Researcher: The target is a GIY-YIG domain-containing protein from the grass family, possibly just one domain, and the binder is an 87-residue minibinder.

Target sequence: MTLTAAFRAAKIPRALPPKRGEAAASGDPSAGAAKGKAPPPWCVYLISSSRIPRTYVGVTTDFPRRLRQHNGELKGGAKAASAGRPWNLACLVEGFVSKSEACEFESKWKNISRKMSRKRTEPSVESVLQHRQAALSKVETSMDCIHLQIKWHSS

Starting binder: SKLINFETLLEMLRMAEELTKDELEEIFKEYLRSQGFTNFKIKVKELGSKIFFKAEKLNPYIKYIKLIVDKETGEVKLIIEYILSSQ

The two are predicted to dock like this:
């Protein structure tokens, strides 16, 4: 089951263009700090196994690295992940304003997934993904998610 | 899926004198009506320099339409998420 979205973006021209001249010629040697990197944003991810009908929800600031950890390419992956390797991205949630918000989202998604009854037949990758998708919809009604971007990756 | 005219939204936003939350909400409502939507529910959230609008209950095919305006950069994003097709 695949969600479909259309995306358009543009920039509204300002009536007055921003001026570059606010940078005074101070000469102070510490002026380079403004080029520092913003801290990486928190995201919540759903990965699915390519071998068994299993999914995993996690939180990170570096999803590519976290995926490599779960796939055994780097140390530090979840112990439960080894049986289901390789893992693939199924859903990425971005836009969290803090670690606390991301962790709350992760927790709610996990808890709702666990509490939702599963209709009982043989699990498949599609059925476990559909279960997580239904749980995510319930998270969306229980949290203010208007500022979050939820991106599903179809298989 | 139905094409939505993004250029109409941009024109309406460019003509606004002030990009306040209340003015932007009214522009978004007018835009949605111009696109043929007559009933909808809008939620609004302001977060830093960004204002997020989410319109729901538009029709049986669209889950929501989000409008995101960054007042500091002038960036505008429009996101349409569709309800999954029935089998």

Where do they meet?

Modeller: Mainly along the target's first strand and following loop, from Met1 to Arg14, and on a second patch from Ser137 to Lys151. The binder's fourth strand pairs with that first strand. All structures and binding effects here are computed estimates, untested by experiment.

Researcher: If F53M/K77E were the only difference from the start, would binding remain the same?

Modeller: No, it is predicted to increase, making this design the incumbent, on which further substitutions build. In the binder's fourth strand, Glu77 rests against target Phe7 as lysine did. In its second, Met53 grazes target Ile146 as phenylalanine did. These contacts don't explain the gain.

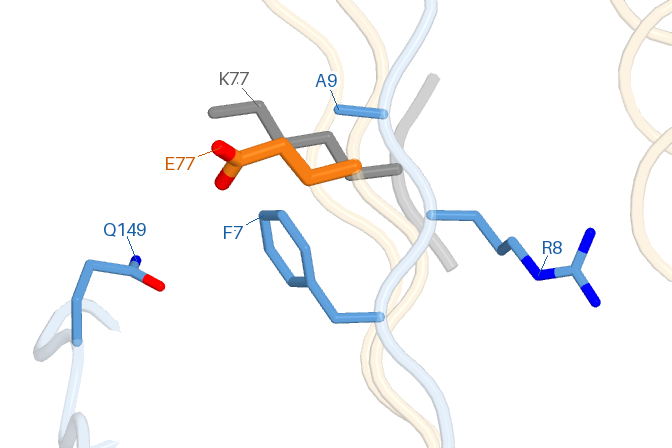
K77E near target Phe7, Arg8 and Gln149, with the old side chain gray, the new one orange and target residues blue. Throughout, dashed lines are the polar contacts of just the one model drawn; the description keeps to bonds found in a majority of the models.

Researcher: What does E72K/E81T do to binding?

Modeller: It strengthens predicted binding, and both substitutions are kept. Binder Thr81 hydrogen-bonds to target Thr4, which glutamate only brushed, while loop position 72 still has no lasting contact. Binder Glu77 trades target Phe7 for Arg8 and a salt bridge to Lys151. Threonine suits strands, but its contribution isn't isolated.

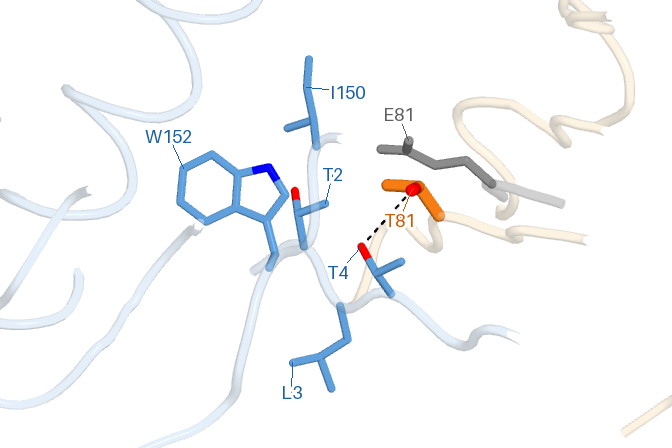
E81T beside target Thr2, Leu3 and Thr4.

Researcher: Will the target be bound less tightly after L19D?

Modeller: Yes, less tightly in the prediction, so the incumbent stays. The binder's loop residue Leu19 skims target Arg14, whereas aspartate finds no steady partner. Binder Leu13 also loses target Ile12, so the new charge may disturb nearby hydrophobic packing.

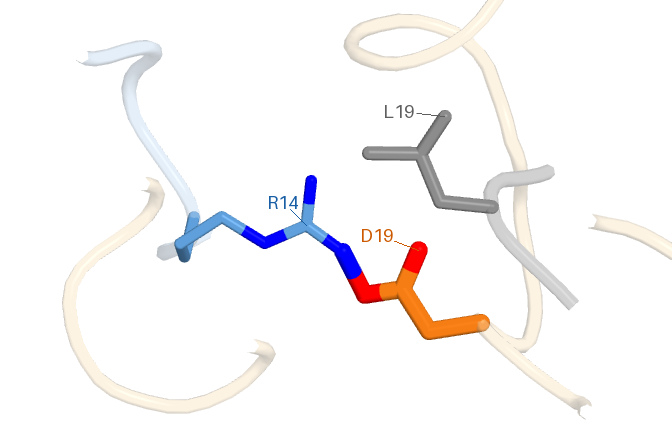
L19D with target Arg14.

Researcher: Does E30L/S86N make this a better binder?

Modeller: No, a worse one, as modelled. Binder position 30, in the second helix, stays off the target. Near the binder's tail, position 86 swaps faint contacts with target Met1 and Glu126 for faint ones with Thr2 and Gln130. Neither observation explains the loss.

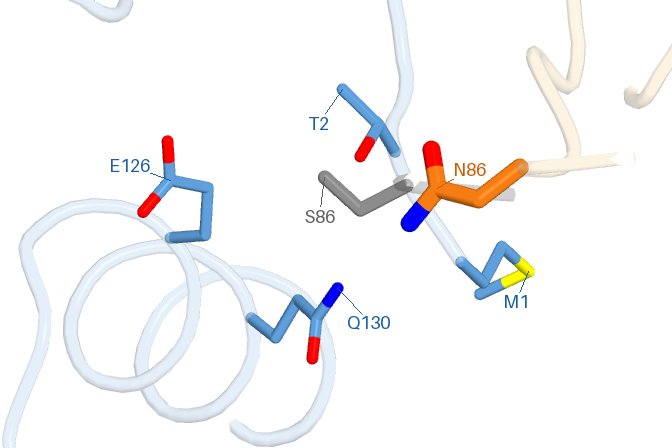
S86N with target Met1, Thr2, Glu126 and Gln130.

Researcher: Can E18D/E77D be regarded as beneficial for engaging the target?

Modeller: No, it is predicted to be detrimental. Binder Asp77 loses glutamate's salt bridge to target Lys151 and hardly reaches Arg8, while loop position 18 has no steady contact either way. Aspartate is one carbon shorter, so reach may matter at 77, though the substitutions aren't separated.

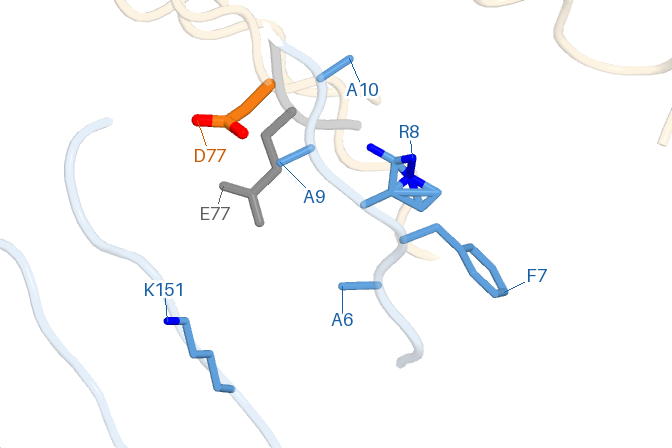
E77D with target Phe7, Arg8 and Lys151.

Researcher: If E18Y/K66R were the only difference from the incumbent, would binding stay the same?

Modeller: No, computed binding would fall sharply. Lys66, in the binder's third strand, hydrogen-bonds to the backbone of target Ile146 and Leu148; arginine keeps only the Leu148 bond. Its broad, flat tip may fit less well, although binder Tyr18, now brushing target Leu16, could share responsibility.

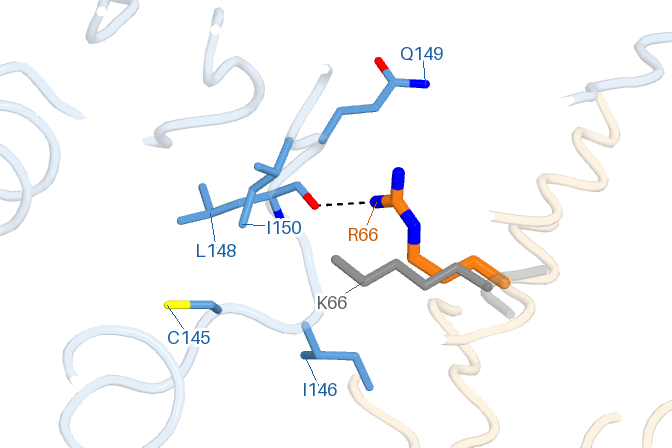
K66R beside target Cys145, Ile146 and Leu148.

Researcher: What does K43E do to binding?

Modeller: It strengthens modelled binding and joins the incumbent. In the binder's first strand, Glu43 settles against target Ile146, which lysine only grazed, and binder Tyr64 gains a hydrogen bond to target Glu140. Removing a positive charge near binder Lys45 may help this face of the sheet seat itself.

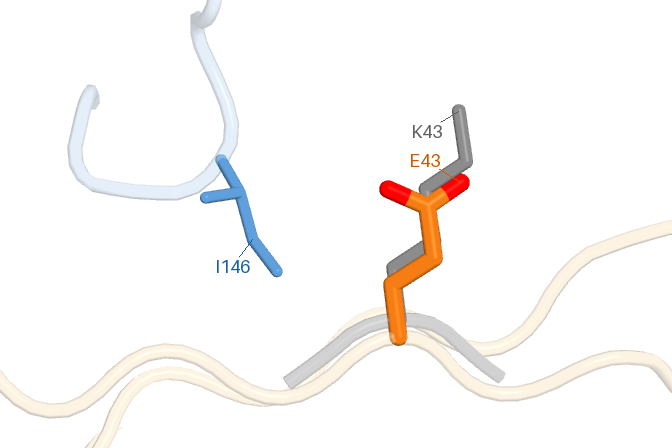
K43E next to target Ile146.

Researcher: Will the target be held less tightly after L19F/G74K?

Modeller: Yes, that is the prediction. Binder Phe19 reaches target Ile12, where leucine had no steady contact. Binder Lys74 also leans on Ile12, keeping glycine's backbone bond. But binder Leu78 switches its backbone pairing from target Phe7 to Arg8, suggesting that the added bulk displaces the strand.

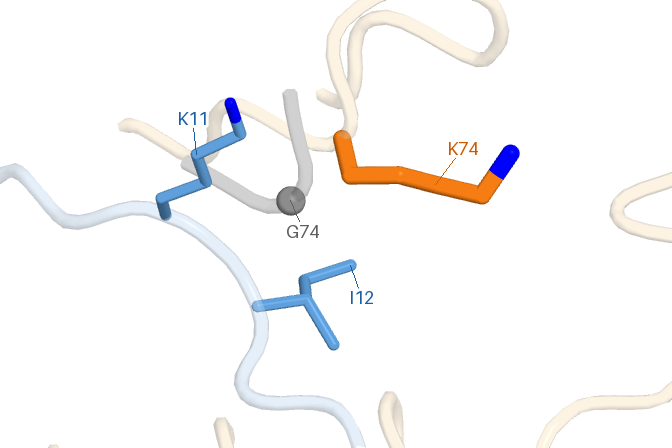
G74K beside target Lys11 and Ile12.

Researcher: Does E43R make the binder better?

Modeller: No, it is expected to bind worse. Arginine only skims target Asp144 and Ile146, giving up glutamate's closer fit against Ile146, and binder Tyr64 loses its bond to target Glu140. Both positive residues tried here trail glutamate, despite the target's nearby aspartate.

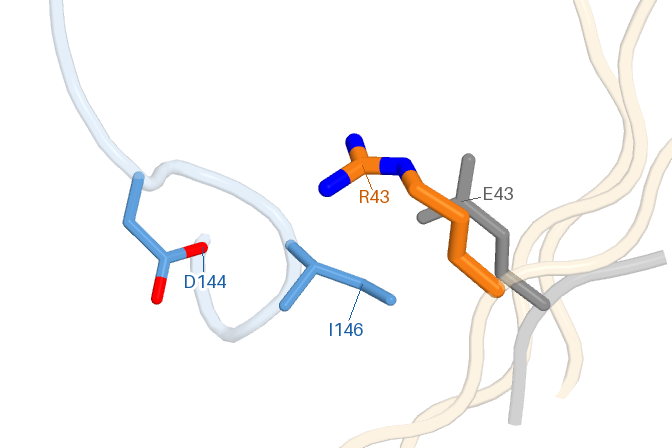
E43R with target Asp144 and Ile146.

Researcher: Can L78D be considered beneficial?

Modeller: No, it is strongly detrimental to predicted binding. Binder Leu78 lies against target Phe7 and pairs with its backbone. Aspartate instead forms salt bridges to target Arg8 and Lys151, and the binder shifts position. The new charge pairs apparently cannot repay the lost packing and strand pairing.

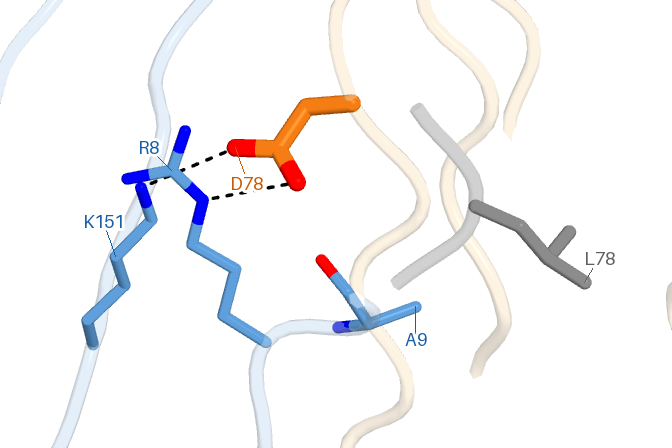
L78D with target Arg8, Ala9 and Lys151, the old binder overlaid on the new pose.

Researcher: With V44A/I83V as the only difference, would binding remain the same?

Modeller: Yes, about the same in the prediction, so the incumbent stands. Binder Ala44 gains a glancing contact with target Ile146, and Val83 brushes target Met1 as isoleucine did. Binder Leu84 slips off Met1 at little apparent cost. Both substituted strand positions seem peripheral.

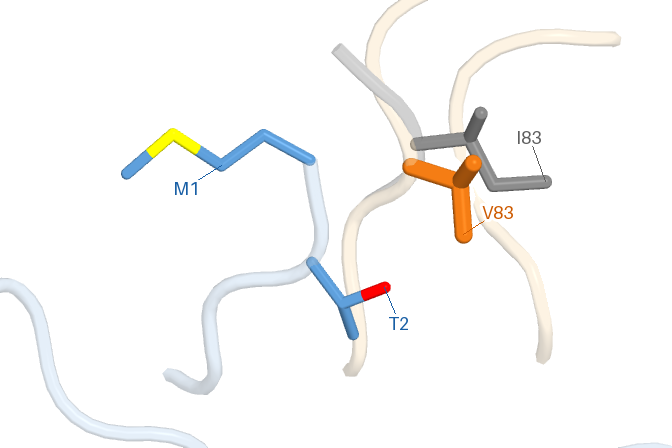
I83V near target Met1 and Thr2.

Researcher: What does L19M do to binding?

Modeller: Nothing notable; computed binding holds steady, and Leu19 stays. Neither side chain keeps contact with the target, although binder Gly74 and Ile80 lose contacts. Methionine may preserve a hydrophobic character in this loop that aspartate removes.

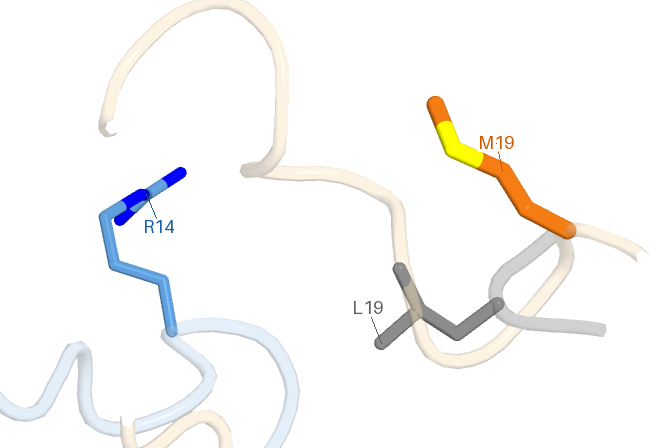
L19M with target Arg14.

Researcher: Will the target be bound less tightly after A16Y/G74L?

Modeller: Yes, less tightly, as modelled. The binder's loop residue Tyr16 keeps alanine's backbone bond to target Arg14, and binder Leu74 adds contact with target Ile12 and Arg14. Yet backbone bonds to target Phe7 and Ala9 disappear, as in the G74K round. Bulk at 74 is a plausible cause, though never tried alone.

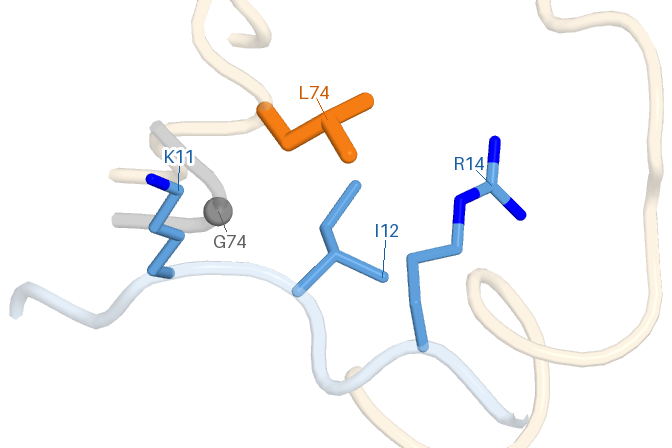
G74L among target Lys11, Ile12 and Arg14.

Researcher: Does A16D/K66A make a better binder?

Modeller: No, a far worse one by prediction. Binder Ala66 cannot supply lysine's hydrogen bonds, which in the incumbent reach the backbone of target Cys145 and Leu148. Binder Asp16 loses the bond to target Arg14 and merely grazes Ala15. Either loss could matter.

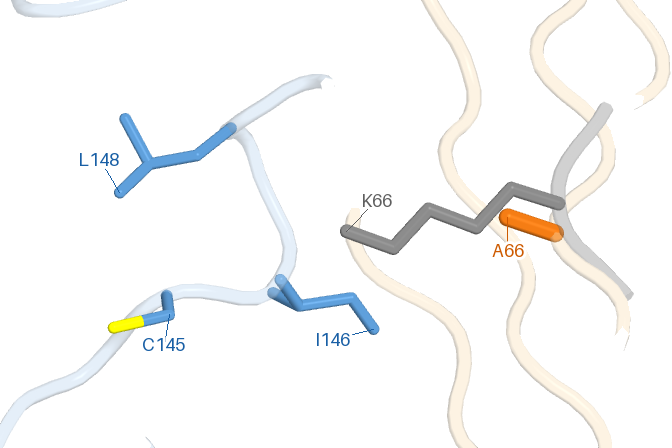
K66A with target Cys145, Ile146 and Leu148.

Researcher: Can E18I/E43R be regarded as helpful for engagement?

Modeller: No, it is predicted to be very detrimental. Binder Arg43 again loosens contact with target Ile146, and Ile18 loses glutamate's light touch on target Arg20. Since E43R alone costs less, E18I appears to add harm, perhaps by removing a weak charge attraction.

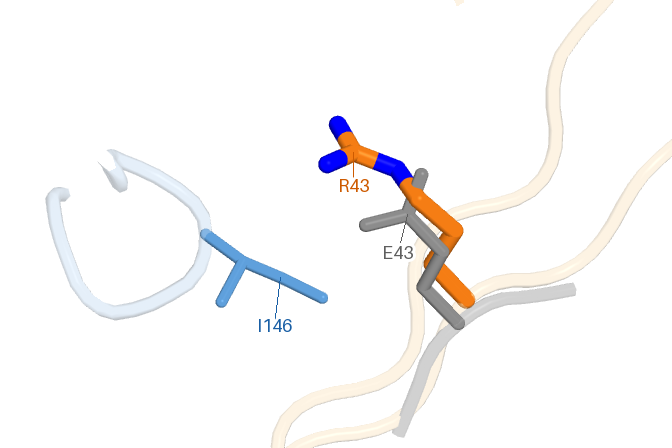
E43R beside target Ile146.

Researcher: If only F52I/L84Y distinguished a design from the incumbent, would binding be unchanged?

Modeller: No, modelled binding would drop steeply. Binder Ile52 still meets target Ile146 and His147, and Tyr84 retains leucine's contacts with target Met1 and Leu3. However, binder Lys45 and Tyr64 lose their hydrogen bonds to target His147 and Glu140. Altered shape at either position may unsettle the wider fit.

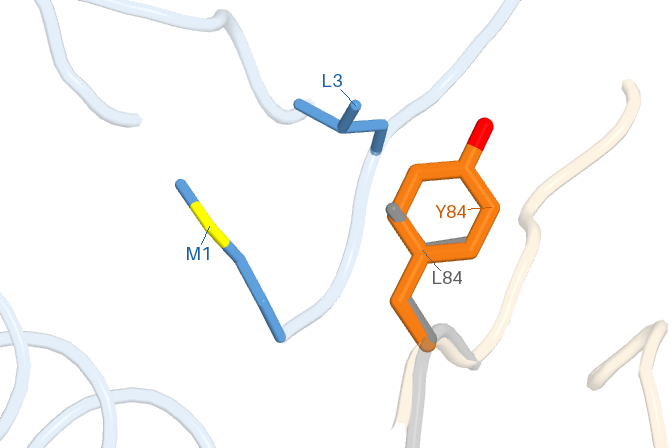
L84Y against target Met1 and Leu3.

Researcher: What does F52N do to binding?

Modeller: It greatly weakens predicted binding. Asparagine, in the binder's second strand, still touches target Ile146 and His147, but binder Lys45 again loses its bond to His147. Together with the isoleucine round, this suggests that the patch favors a broad aromatic ring.

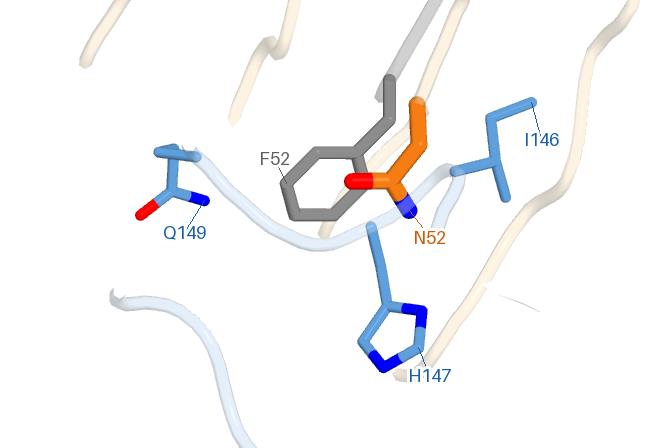
F52N with target Ile146, His147 and Gln149.

Researcher: Will the target be held less tightly after A16V/Y64F?

Modeller: Yes, much less tightly, by computation. Lacking tyrosine's hydroxyl, Phe64 in the binder's third strand cannot hydrogen-bond to target Glu140 and scarcely meets it. Binder Val16 also loses the backbone bond to target Arg14, so the cost can't be assigned to either alone.

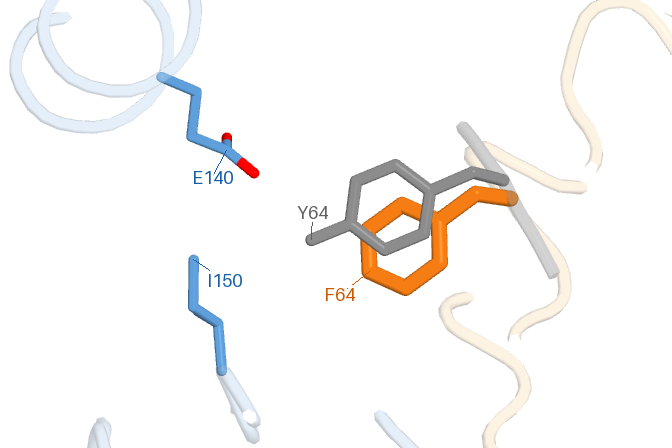
Y64F with target Glu140 and Ile150.

Researcher: Which design comes out best overall?

Modeller: The one carrying K43E/F53M/E72K/K77E/E81T. It is predicted to bind far better than the start, with a confidently modelled interface.

Final binder: SKLINFETLLEMLRMAEELTKDELEEIFKEYLRSQGFTNFKIEVKELGSKIFMKAEKLNPYIKYIKLIVDKKTGEVELIITYILSSQ

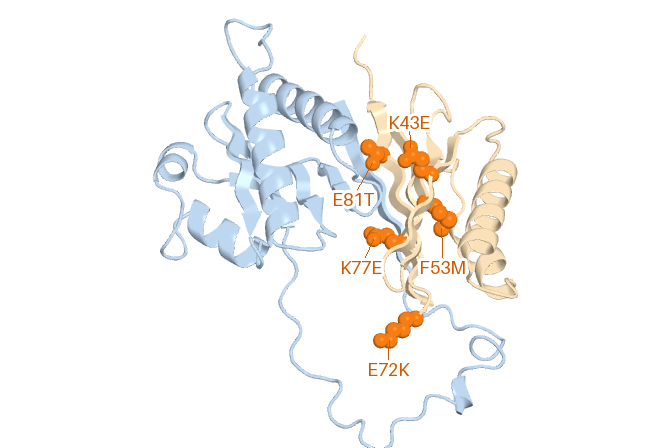
The final complex, with the target pale blue, the binder pale orange and side chains that differ from the start as orange spheres.

Researcher: What does this target want from a binder?

Modeller: The predictions favor an edge strand in which binder Val76, Leu78, Ile80, Tyr82 and Leu84 pair with the backbone of target Ala9, Phe7, Ala5, Leu3 and Met1. Along it they favor a hydrophobic residue at 78 and, on evidence from paired substitutions, threonine at 81 and glutamate at 77, long enough to reach target Arg8 and Lys151.

Against target Ile146 and His147 they favor an aromatic ring at binder position 52, with glutamate at 43 alongside. Hydrogen-bond donors appear useful too: binder Lys45 for target His147, Tyr64 for target Glu140, and Lys66 for the target's backbone at Cys145 and Leu148.

In the binder, they disfavor aspartate at 19 or 78, positive charge at 43 and asparagine at 52. Less certainly, they argue against enlarging Gly74 or Ala16, or replacing Glu18. Extra contacts tend not to improve predicted binding when they disturb the incumbent's strand pairing.